# Replacing residues in a minibinder against a 3D domain-containing protein

Target, 3D domain-containing protein from *Phragmitibacter flavus* (possibly one domain of it): MGRLVLGFCLIGWLTGCGRSLPPFEPPMQRAPFQQVRATAYTHSERDHWKYGRRSALGTPLRAGEMNSAAADWSRWPAGTVFRVMETGQLYQVDDYGWALSGTNTIDLYKPDRSQMNAWGVRRVNLQILHWGDPRESWRVLYPRREHKHVARMLKQMR

Starting minibinder, 86 residues: DYEALLERILGAPSDDDVSDEEILELFRAYARSGAGAGAGEEYPPTDPLFFLSGMKAKAARSGLEALSAEDAEAFRSYRRFYKEQQ

In silico complex, binder last:
Amino acid sequence: MGRLVLGFCLIGWLTGCGRSLPPFEPPMQRAPFQQVRATAYTHSERDHWKYGRRSALGTPLRAGEMNSAAADWSRWPAGTVFRVMETGQLYQVDDYGWALSGTNTIDLYKPDRSQMNAWGVRRVNLQILHWGDPRESWRVLYPRREHKHVARMLKQMR
Amino acid sequence: DYEALLERILGAPSDDDVSDEEILELFRAYARSGAGAGAGEEYPPTDPLFFLSGMKAKAARSGLEALSAEDAEAFRSYRRFYKEQQ
Repeated sequence: MGRLVLGFCLIGWLTGCGRSLPPFEPPMQRAPFQQVRATAYTHSERDHWKYGRRSALGTPLRAGEMNSAAADWSRWPAGTVFRVMETGQLYQVDDYGWALSGTNTIDLYKPDRSQMNAWGVRRVNLQILHWGDPRESWRVLYPRREHKHVARMLKQMR
Repeated sequence: DYEALLERILGAPSDDDVSDEEILELFRAYARSGAGAGAGEEYPPTDPLFFLSGMKAKAARSGLEALSAEDAEAFRSYRRFYKEQQ
């Protein structure tokens, strides 16, 4: 692994490229109140015209009263509901991604690029309202275990 | 003064001894204060300013009137968590 560090040197410009996982961060203690790094994402414009906007659970990506979020499911199992205290907005974890695996970053779905860009990167205070079931997360992830980012999450869940 | 309000509210014997209006006044007092400026608004969850800084940010974004009874109830949950950490 050390000899492939080149991928990390290019992270700033190759987000999601090179198949290098982000550096592993020690998991936070499970608590109903947490401070986390929060980024934002939106659907790919290319996915719009072919397949629609889908979460890793196969459900539509949501922006409204309840909003979709992506995270490492070993840290926030799918179905976890939280409030971002700074905005009052509710999120449910229904997605994951390469850039989030092994990290304490949560990615907040925004319905368009303007809102995504306005969010940027922030540290936010979360209230966890409901913890998802890690067994259901395992069931969804296990068939996808050949992917490195999924394998990393599964290893932390065992 | 938010410090005196905070001390009283955290020190109350039970959640029922603290009204929504007292909690909301605490949020407003902190949001109007100069506290946290220059010191960074990133407090660990074990520090009650963690909660207040979140409310101050919400107020800055949406106005003081956006702070609601739901936020007061969330603070009661936080107060229980805070006391467990002591």

## The site and the starting interface

The site on the target combines strand residues (F33, Q34, Q35, R83, G88, R123, N125, L126 and Q127) with loop residues (A31, P32, M85, E86 and T87). F33 and M85 offer nonpolar surface, R83 and R123 carry positive charge, and E86 carries negative charge.

The binder meets this site with one loop and two helices. In the loop, E42 formed a salt bridge with target R123, the backbone of Y43 hydrogen-bonded to Q35, and P45 rested against F33 and Q34. On helix 3, F50 touched F33, Q34, Q35, M85 and N125, and its backbone hydrogen-bonded to N125. F51 sat against F33 and M85, M55 met M85, and A57 and K58 lay along E86. R61 reached the backbone of T87. On helix 4, S77, Y78 and F81 gathered around F33, with F81 also touching P32.

Structures and binding verdicts alike come from a computational model judging predicted interfaces; nothing here was measured. Each round altered the current lead, and a variant took over that role only if it was predicted to do better.

## F51→L with Y78→L

This round shortened two binder aromatics, F51 on helix 3 and Y78 on helix 4. By the model, the pair is much less likely to bind, so the starting design remained the current lead. F51 had touched target F33 and M85, and Y78 had touched F33. With both leucines in place, the model could not settle on a placement. Losing two aromatic rings near F33 may be the cause, but the round cannot divide the blame.

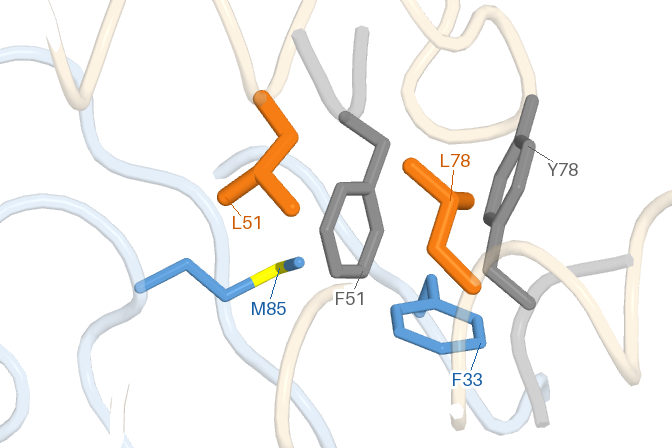
F51→L and Y78→L near target F33 and M85, with old side chains in gray, new ones in orange and target residues in blue. Throughout, dashed lines are the polar contacts of just the one model drawn; only those that persist from model to model count as bonds in the text.

## F51→K

Here F51 alone became lysine. The predicted effect is strongly negative, and the lead was kept. The phenylalanine had lain against F33 and M85; the lysine variant had no reliably predicted position. A likely reason is that a positive charge is a poor substitute for a ring between two nonpolar target residues.

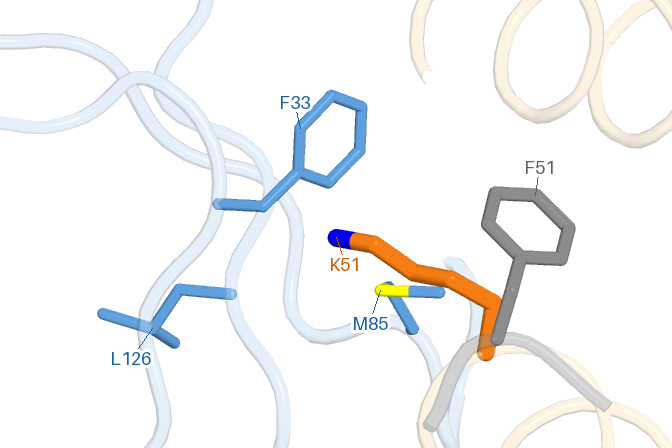
F51→K laid onto the earlier design's pose, with target F33, M85 and L126.

## F51→W with A57→L

Both replacements enlarged side chains on helix 3. Together they are predicted to be highly damaging, and neither was carried forward. F51 had contacted F33 and M85, and A57 had contacted E86, but the model gave no dependable arrangement for the new pair. Added bulk may have crowded the interface, though which residue mattered more is unknown.

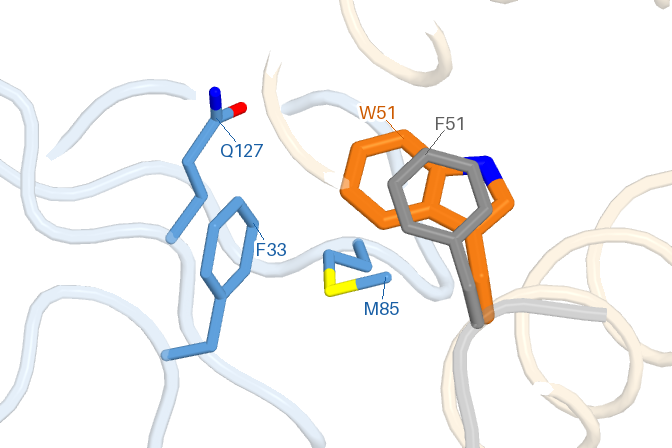
F51→W beside target F33, M85 and Q127.

## E42→W with E70→D

E42 lies in the binder's loop and E70 on helix 4. This combination is far less likely to bind, by the model, and the lead stood. W42 still touched R123 and added Q35 and V124, but the salt bridge to R123 was gone. E70 had made only slight contact with target R83, and the shorter D70 made none that lasted. These contacts do not show which replacement did the harm.

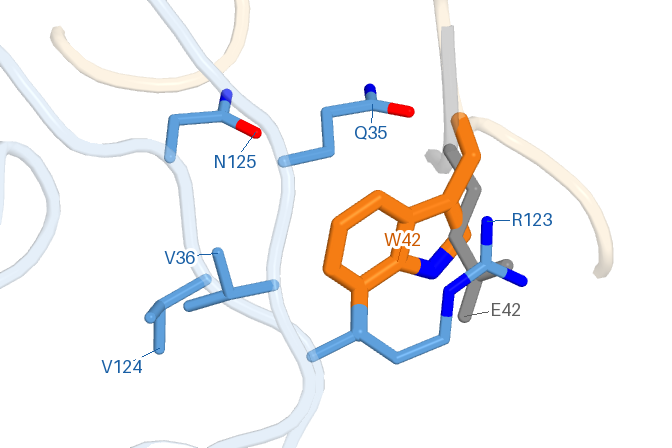
E42→W with target Q35, V36, R123, V124 and N125.

## F81→L

F81, on helix 4, was replaced by leucine. This single change is predicted to be severely damaging, and F81 was retained. The ring had rested against P32 and F33, whereas the leucine variant lacked a trustworthy predicted pose. Leucine is also nonpolar, so the loss probably reflects its smaller, non-aromatic side chain.

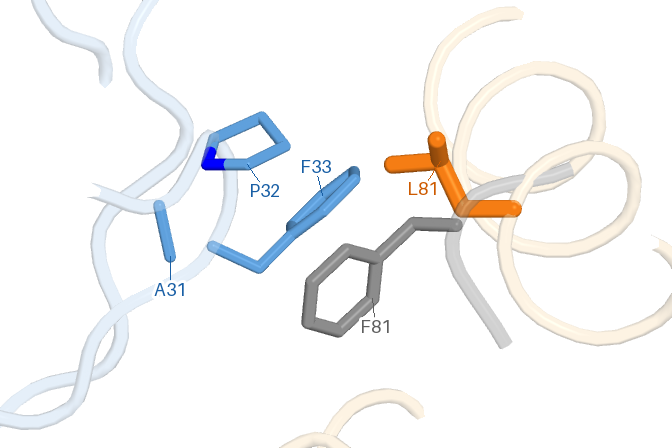
F81→L near target A31, P32 and F33.

## R28→E with E70→V

One replacement reversed a charge on helix 2, and the other removed a charge on helix 4. The pair is more likely to bind, by the model, and both changes entered the current lead. Yet the contacts say little about why. Position 28 had no steady contact with the target before or after, and position 70 brushed R83 in both versions. The gain belongs to the pair, and its source remains open.

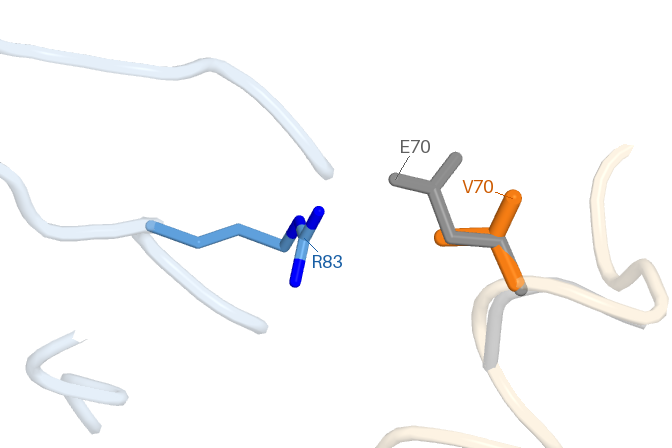
E70→V near target R83.

## K58→L

On helix 3 of the new lead, K58 became leucine. The variant is less likely to bind, by the model, so the lysine stayed. K58 had touched E86 and G88; L58 managed only slight contact with M85. M55 also lost its contact with M85, while S53 gained a hydrogen bond to N125. Giving up a positive charge beside acidic E86 is a plausible reason for the decline.

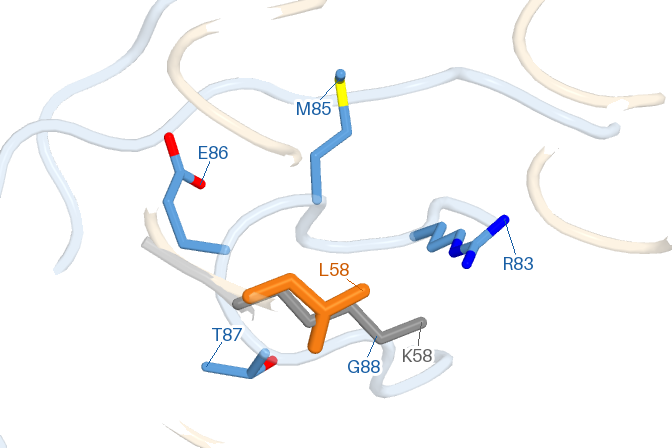
K58→L with target R83, M85, E86, T87 and G88.

## G54→A

This replacement added a single methyl group on helix 3. It is predicted to be advantageous, and A54 joined R28→E and E70→V in the current lead. G54 had only grazed M85, E86 and N125, while A54 made fuller contact with M85 and E86. The small side chain probably filled space that glycine had left open.

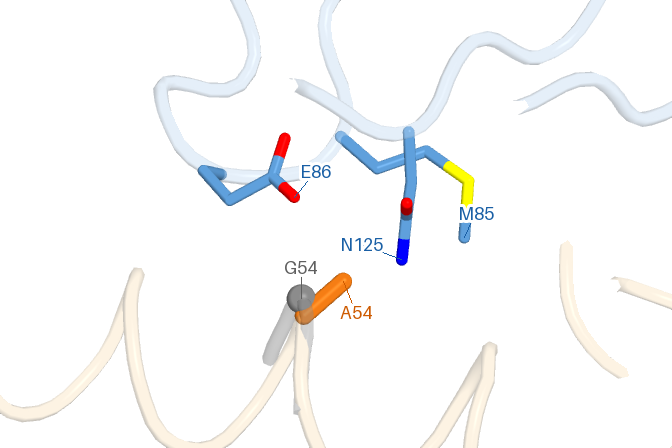
G54→A with target M85, E86 and N125.

## F50→Y

Tyrosine kept the ring of F50 on helix 3 and added a hydroxyl. The predicted effect is negative, and the lead did not change. Y50 held its contacts with F33, Q34, M85 and N125, along with its backbone hydrogen bond to N125, but lost contact with Q35. Its side chain gained hydrogen bonds to the backbones of Q34 and L126. Those polar gains apparently did not repay the cost of placing a hydroxyl there.

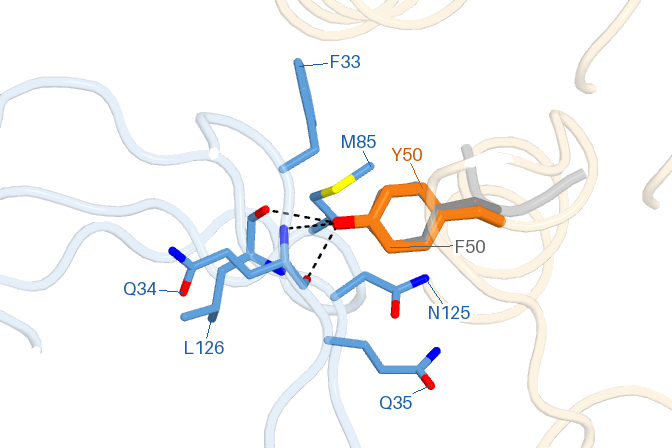
F50→Y among target F33, Q34, Q35, M85, N125 and L126.

## Y78→F with F81→W

This helix 4 pair removed a hydroxyl at one position and enlarged the aromatic side chain at the other. The combination is predicted to be tolerated, with no real change, and the lead was left alone. F78 still touched F33; W81 kept P32 and F33 and added A31. Both positions remained aromatic, which may be why the pair held up, although one change could have offset the other.

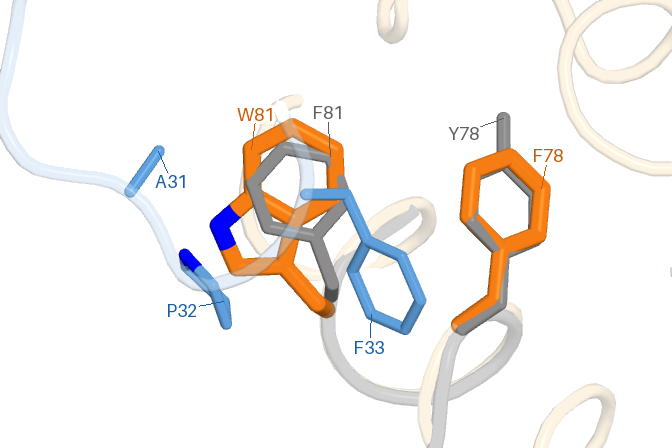
Y78→F and F81→W near target A31, P32 and F33.

## E42→Y

The loop glutamate was now changed on its own. By the model, Y42 is about as likely to bind as E42, so the lead kept its glutamate. In the current lead, E42 touched Q35 and R123 and formed a salt bridge with R123. Y42 kept both contacts without the salt bridge, which suggests that the charge pairing contributes little to the prediction.

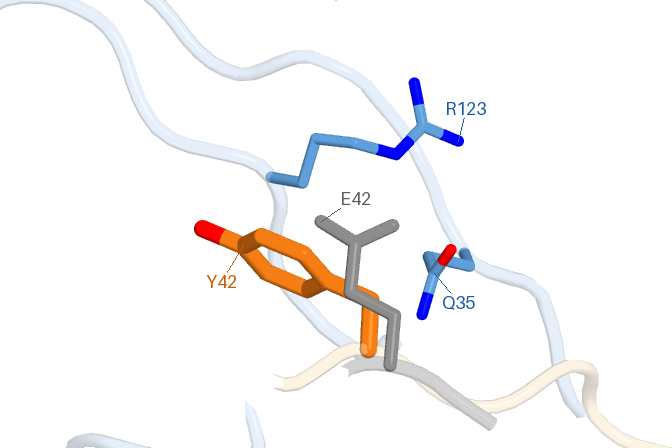
E42→Y beside target Q35 and R123.

## A54→R with K58→R

Two arginines were placed on helix 3. Together they are predicted to be very damaging, and both were dropped. R54 touched M85 and N125 and formed a salt bridge with E86. R58 contacted E86 and T87, but came near the like-charged R83. Elsewhere, D71 gained a salt bridge with R83 and the backbone of A74 a hydrogen bond to Q127, while E42 lost R123 and Y43 lost its bond to Q35. Excess bulk and positive charge may explain the result, but the two arginines cannot be separated.

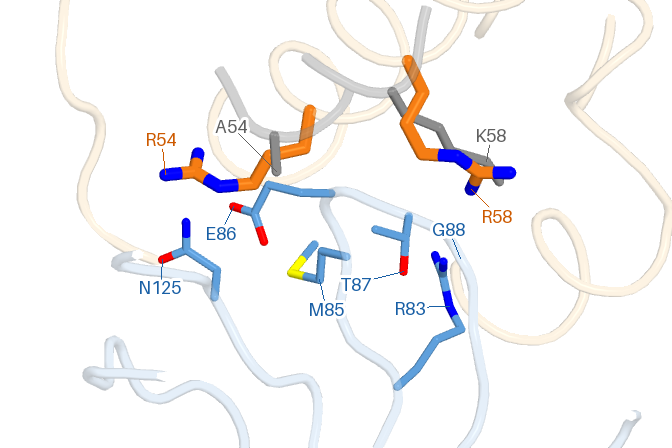
A54→R and K58→R with target R83, M85, E86, T87, G88 and N125.

## F50→R

F50 was tested again, this time as arginine. The variant is much less likely to bind, by the model, and the phenylalanine remained. R50 touched only Q35, losing F33, Q34, M85, N125 and the backbone hydrogen bond to N125. The loop suffered too: E42 lost contact with R123, Y43 its bond to Q35, and P45 its contact with F33. A charged side chain seems ill suited to the nonpolar surface of F33 and M85.

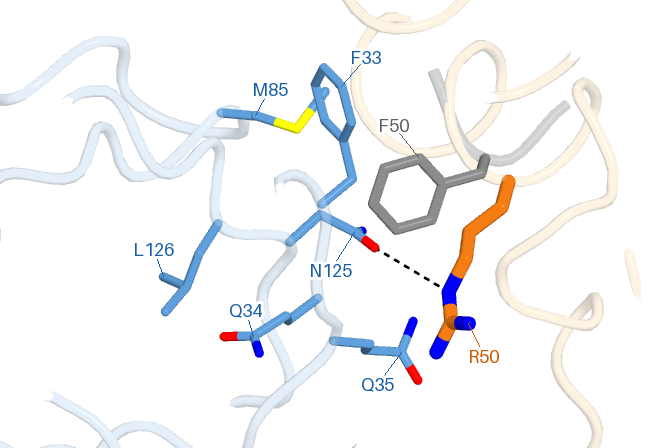
F50→R among target F33, Q34, Q35, M85, N125 and L126.

## E42→M

Methionine replaced the loop glutamate with a nonpolar side chain. The model predicts essentially no effect, and E42 stayed in the lead. M42 touched Q35, R123 and V124, but had no salt bridge. The added nonpolar contact may have made up for the lost charge pairing.

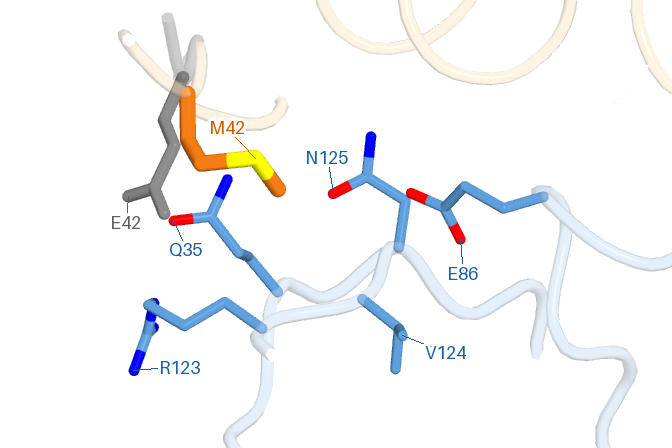
E42→M with target Q35, E86, R123, V124 and N125.

## Y43→S with A54→L

This round joined a loop replacement to a larger side chain on helix 3. The pair is predicted to be badly damaging, and the lead was unchanged. Y43 had made a backbone hydrogen bond to Q35, and A54 had touched M85 and E86; the model found no convincing pose for the variant. Leucine may be too large at position 54, but the loss of tyrosine could matter as much.

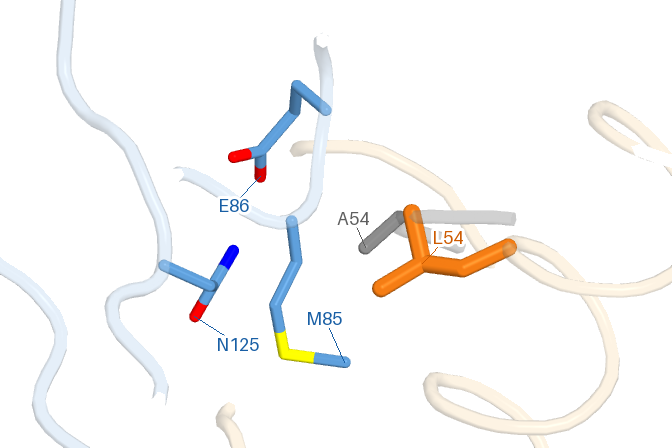
A54→L near target M85, E86 and N125.

## E42→G

Glycine removed the side chain at position 42 altogether. This too is predicted to be tolerated, with binding about as likely as before, and the lead kept E42. Only a faint contact with Q35 remained; the contact and salt bridge with R123 were gone. The side chain at this position therefore appears to carry little predicted weight.

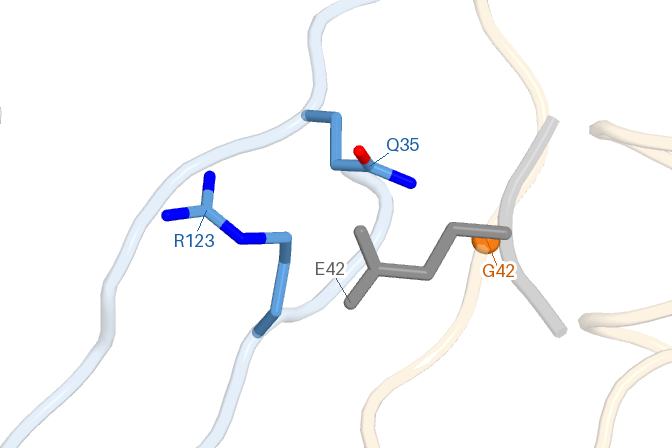
E42→G beside target Q35 and R123.

## A54→S with R61→P

Both changes fell on helix 3. The pair is predicted to be neutral overall, so the lead stayed as it was. S54 kept M85 and E86 and added hydrogen bonds to E86 and N125. P61 lost R61's contact with T87 and the hydrogen bond to its backbone. K58 picked up T87 and G88, while M55 let go of M85. Gains and losses may have balanced, but neither replacement can be judged alone.

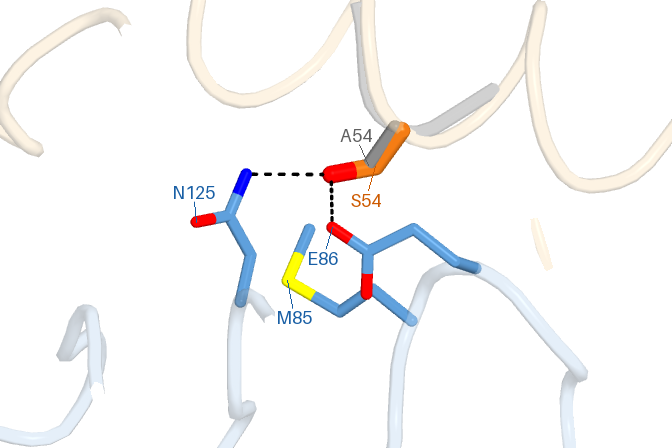
A54→S with target M85, E86 and N125.

## F50→L

The last round replaced F50 with leucine. It is predicted to be strongly damaging, and F50 was kept. L50 touched only N125 and lost the backbone hydrogen bond there. P45 exchanged F33 for A31, R61 lost T87 and came near the like-charged R122, and the backbone of E41 gained a hydrogen bond to Q35. Leucine is nonpolar but smaller than phenylalanine and has no ring, which probably left the site poorly filled.

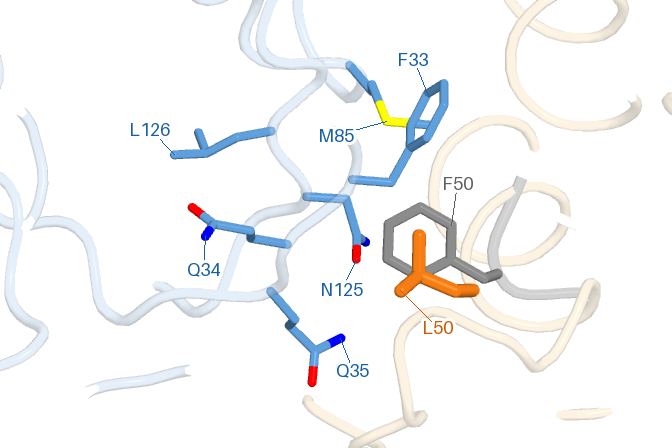
F50→L among target F33, Q34, Q35, M85, N125 and L126.

## The final design

The overall best is the lead carrying R28→E, E70→V and G54→A. By the model, it is far more likely to bind than the starting design, and its predicted interface is confident.

Final minibinder: DYEALLERILGAPSDDDVSDEEILELFEAYARSGAGAGAGEEYPPTDPLFFLSAMKAKAARSGLEALSAVDAEAFRSYRRFYKEQQ

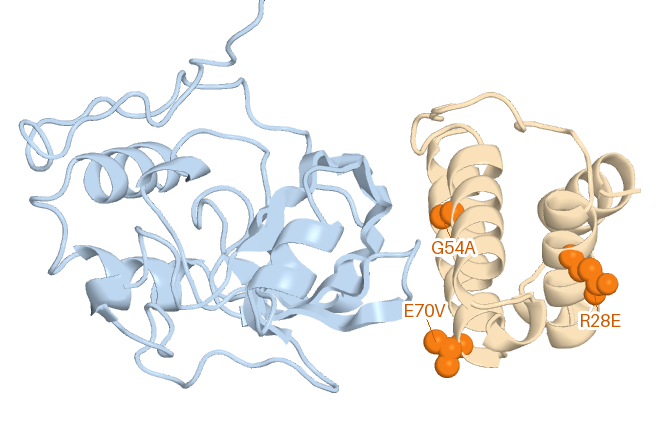
The whole final complex, with the target in pale blue, the binder in pale orange and the side chains that differ from the start as orange spheres.

## What this target wants from a binder

The predictions favor an aromatic core around target F33 and M85. Position 50 is the best tested: phenylalanine outperformed tyrosine, leucine and arginine, so this spot wants a ring without a hydroxyl. Position 51 also favors phenylalanine. Lysine failed there alone, while leucine and tryptophan failed only in pairs, so the case against those two is less certain.

On helix 4, position 81 needs an aromatic side chain; leucine failed alone, and tryptophan was tolerated alongside Y78→F. Position 78 probably favors an aromatic as well, but it was never tested by itself.

Near M85 and E86, position 54 wants a small side chain. Alanine improved on glycine, and serine was tolerated in a pair. Arginine and leucine appeared only in failed pairs, so large residues there are a risk, not a proven fault. Position 58 favors lysine over leucine, in keeping with its acidic neighbor E86.

Position 42 is permissive: tyrosine, methionine and glycine each matched glutamate, despite losing the salt bridge to R123. Tryptophan failed there only alongside E70→D. The R28→E and E70→V pair is worth keeping together, since neither was tested alone.

For this site, the predictions favor preserving the aromatic core first, filling small gaps with small side chains, and keeping charge away from F33 and M85. An added hydrogen bond or salt bridge is no guarantee of a better design.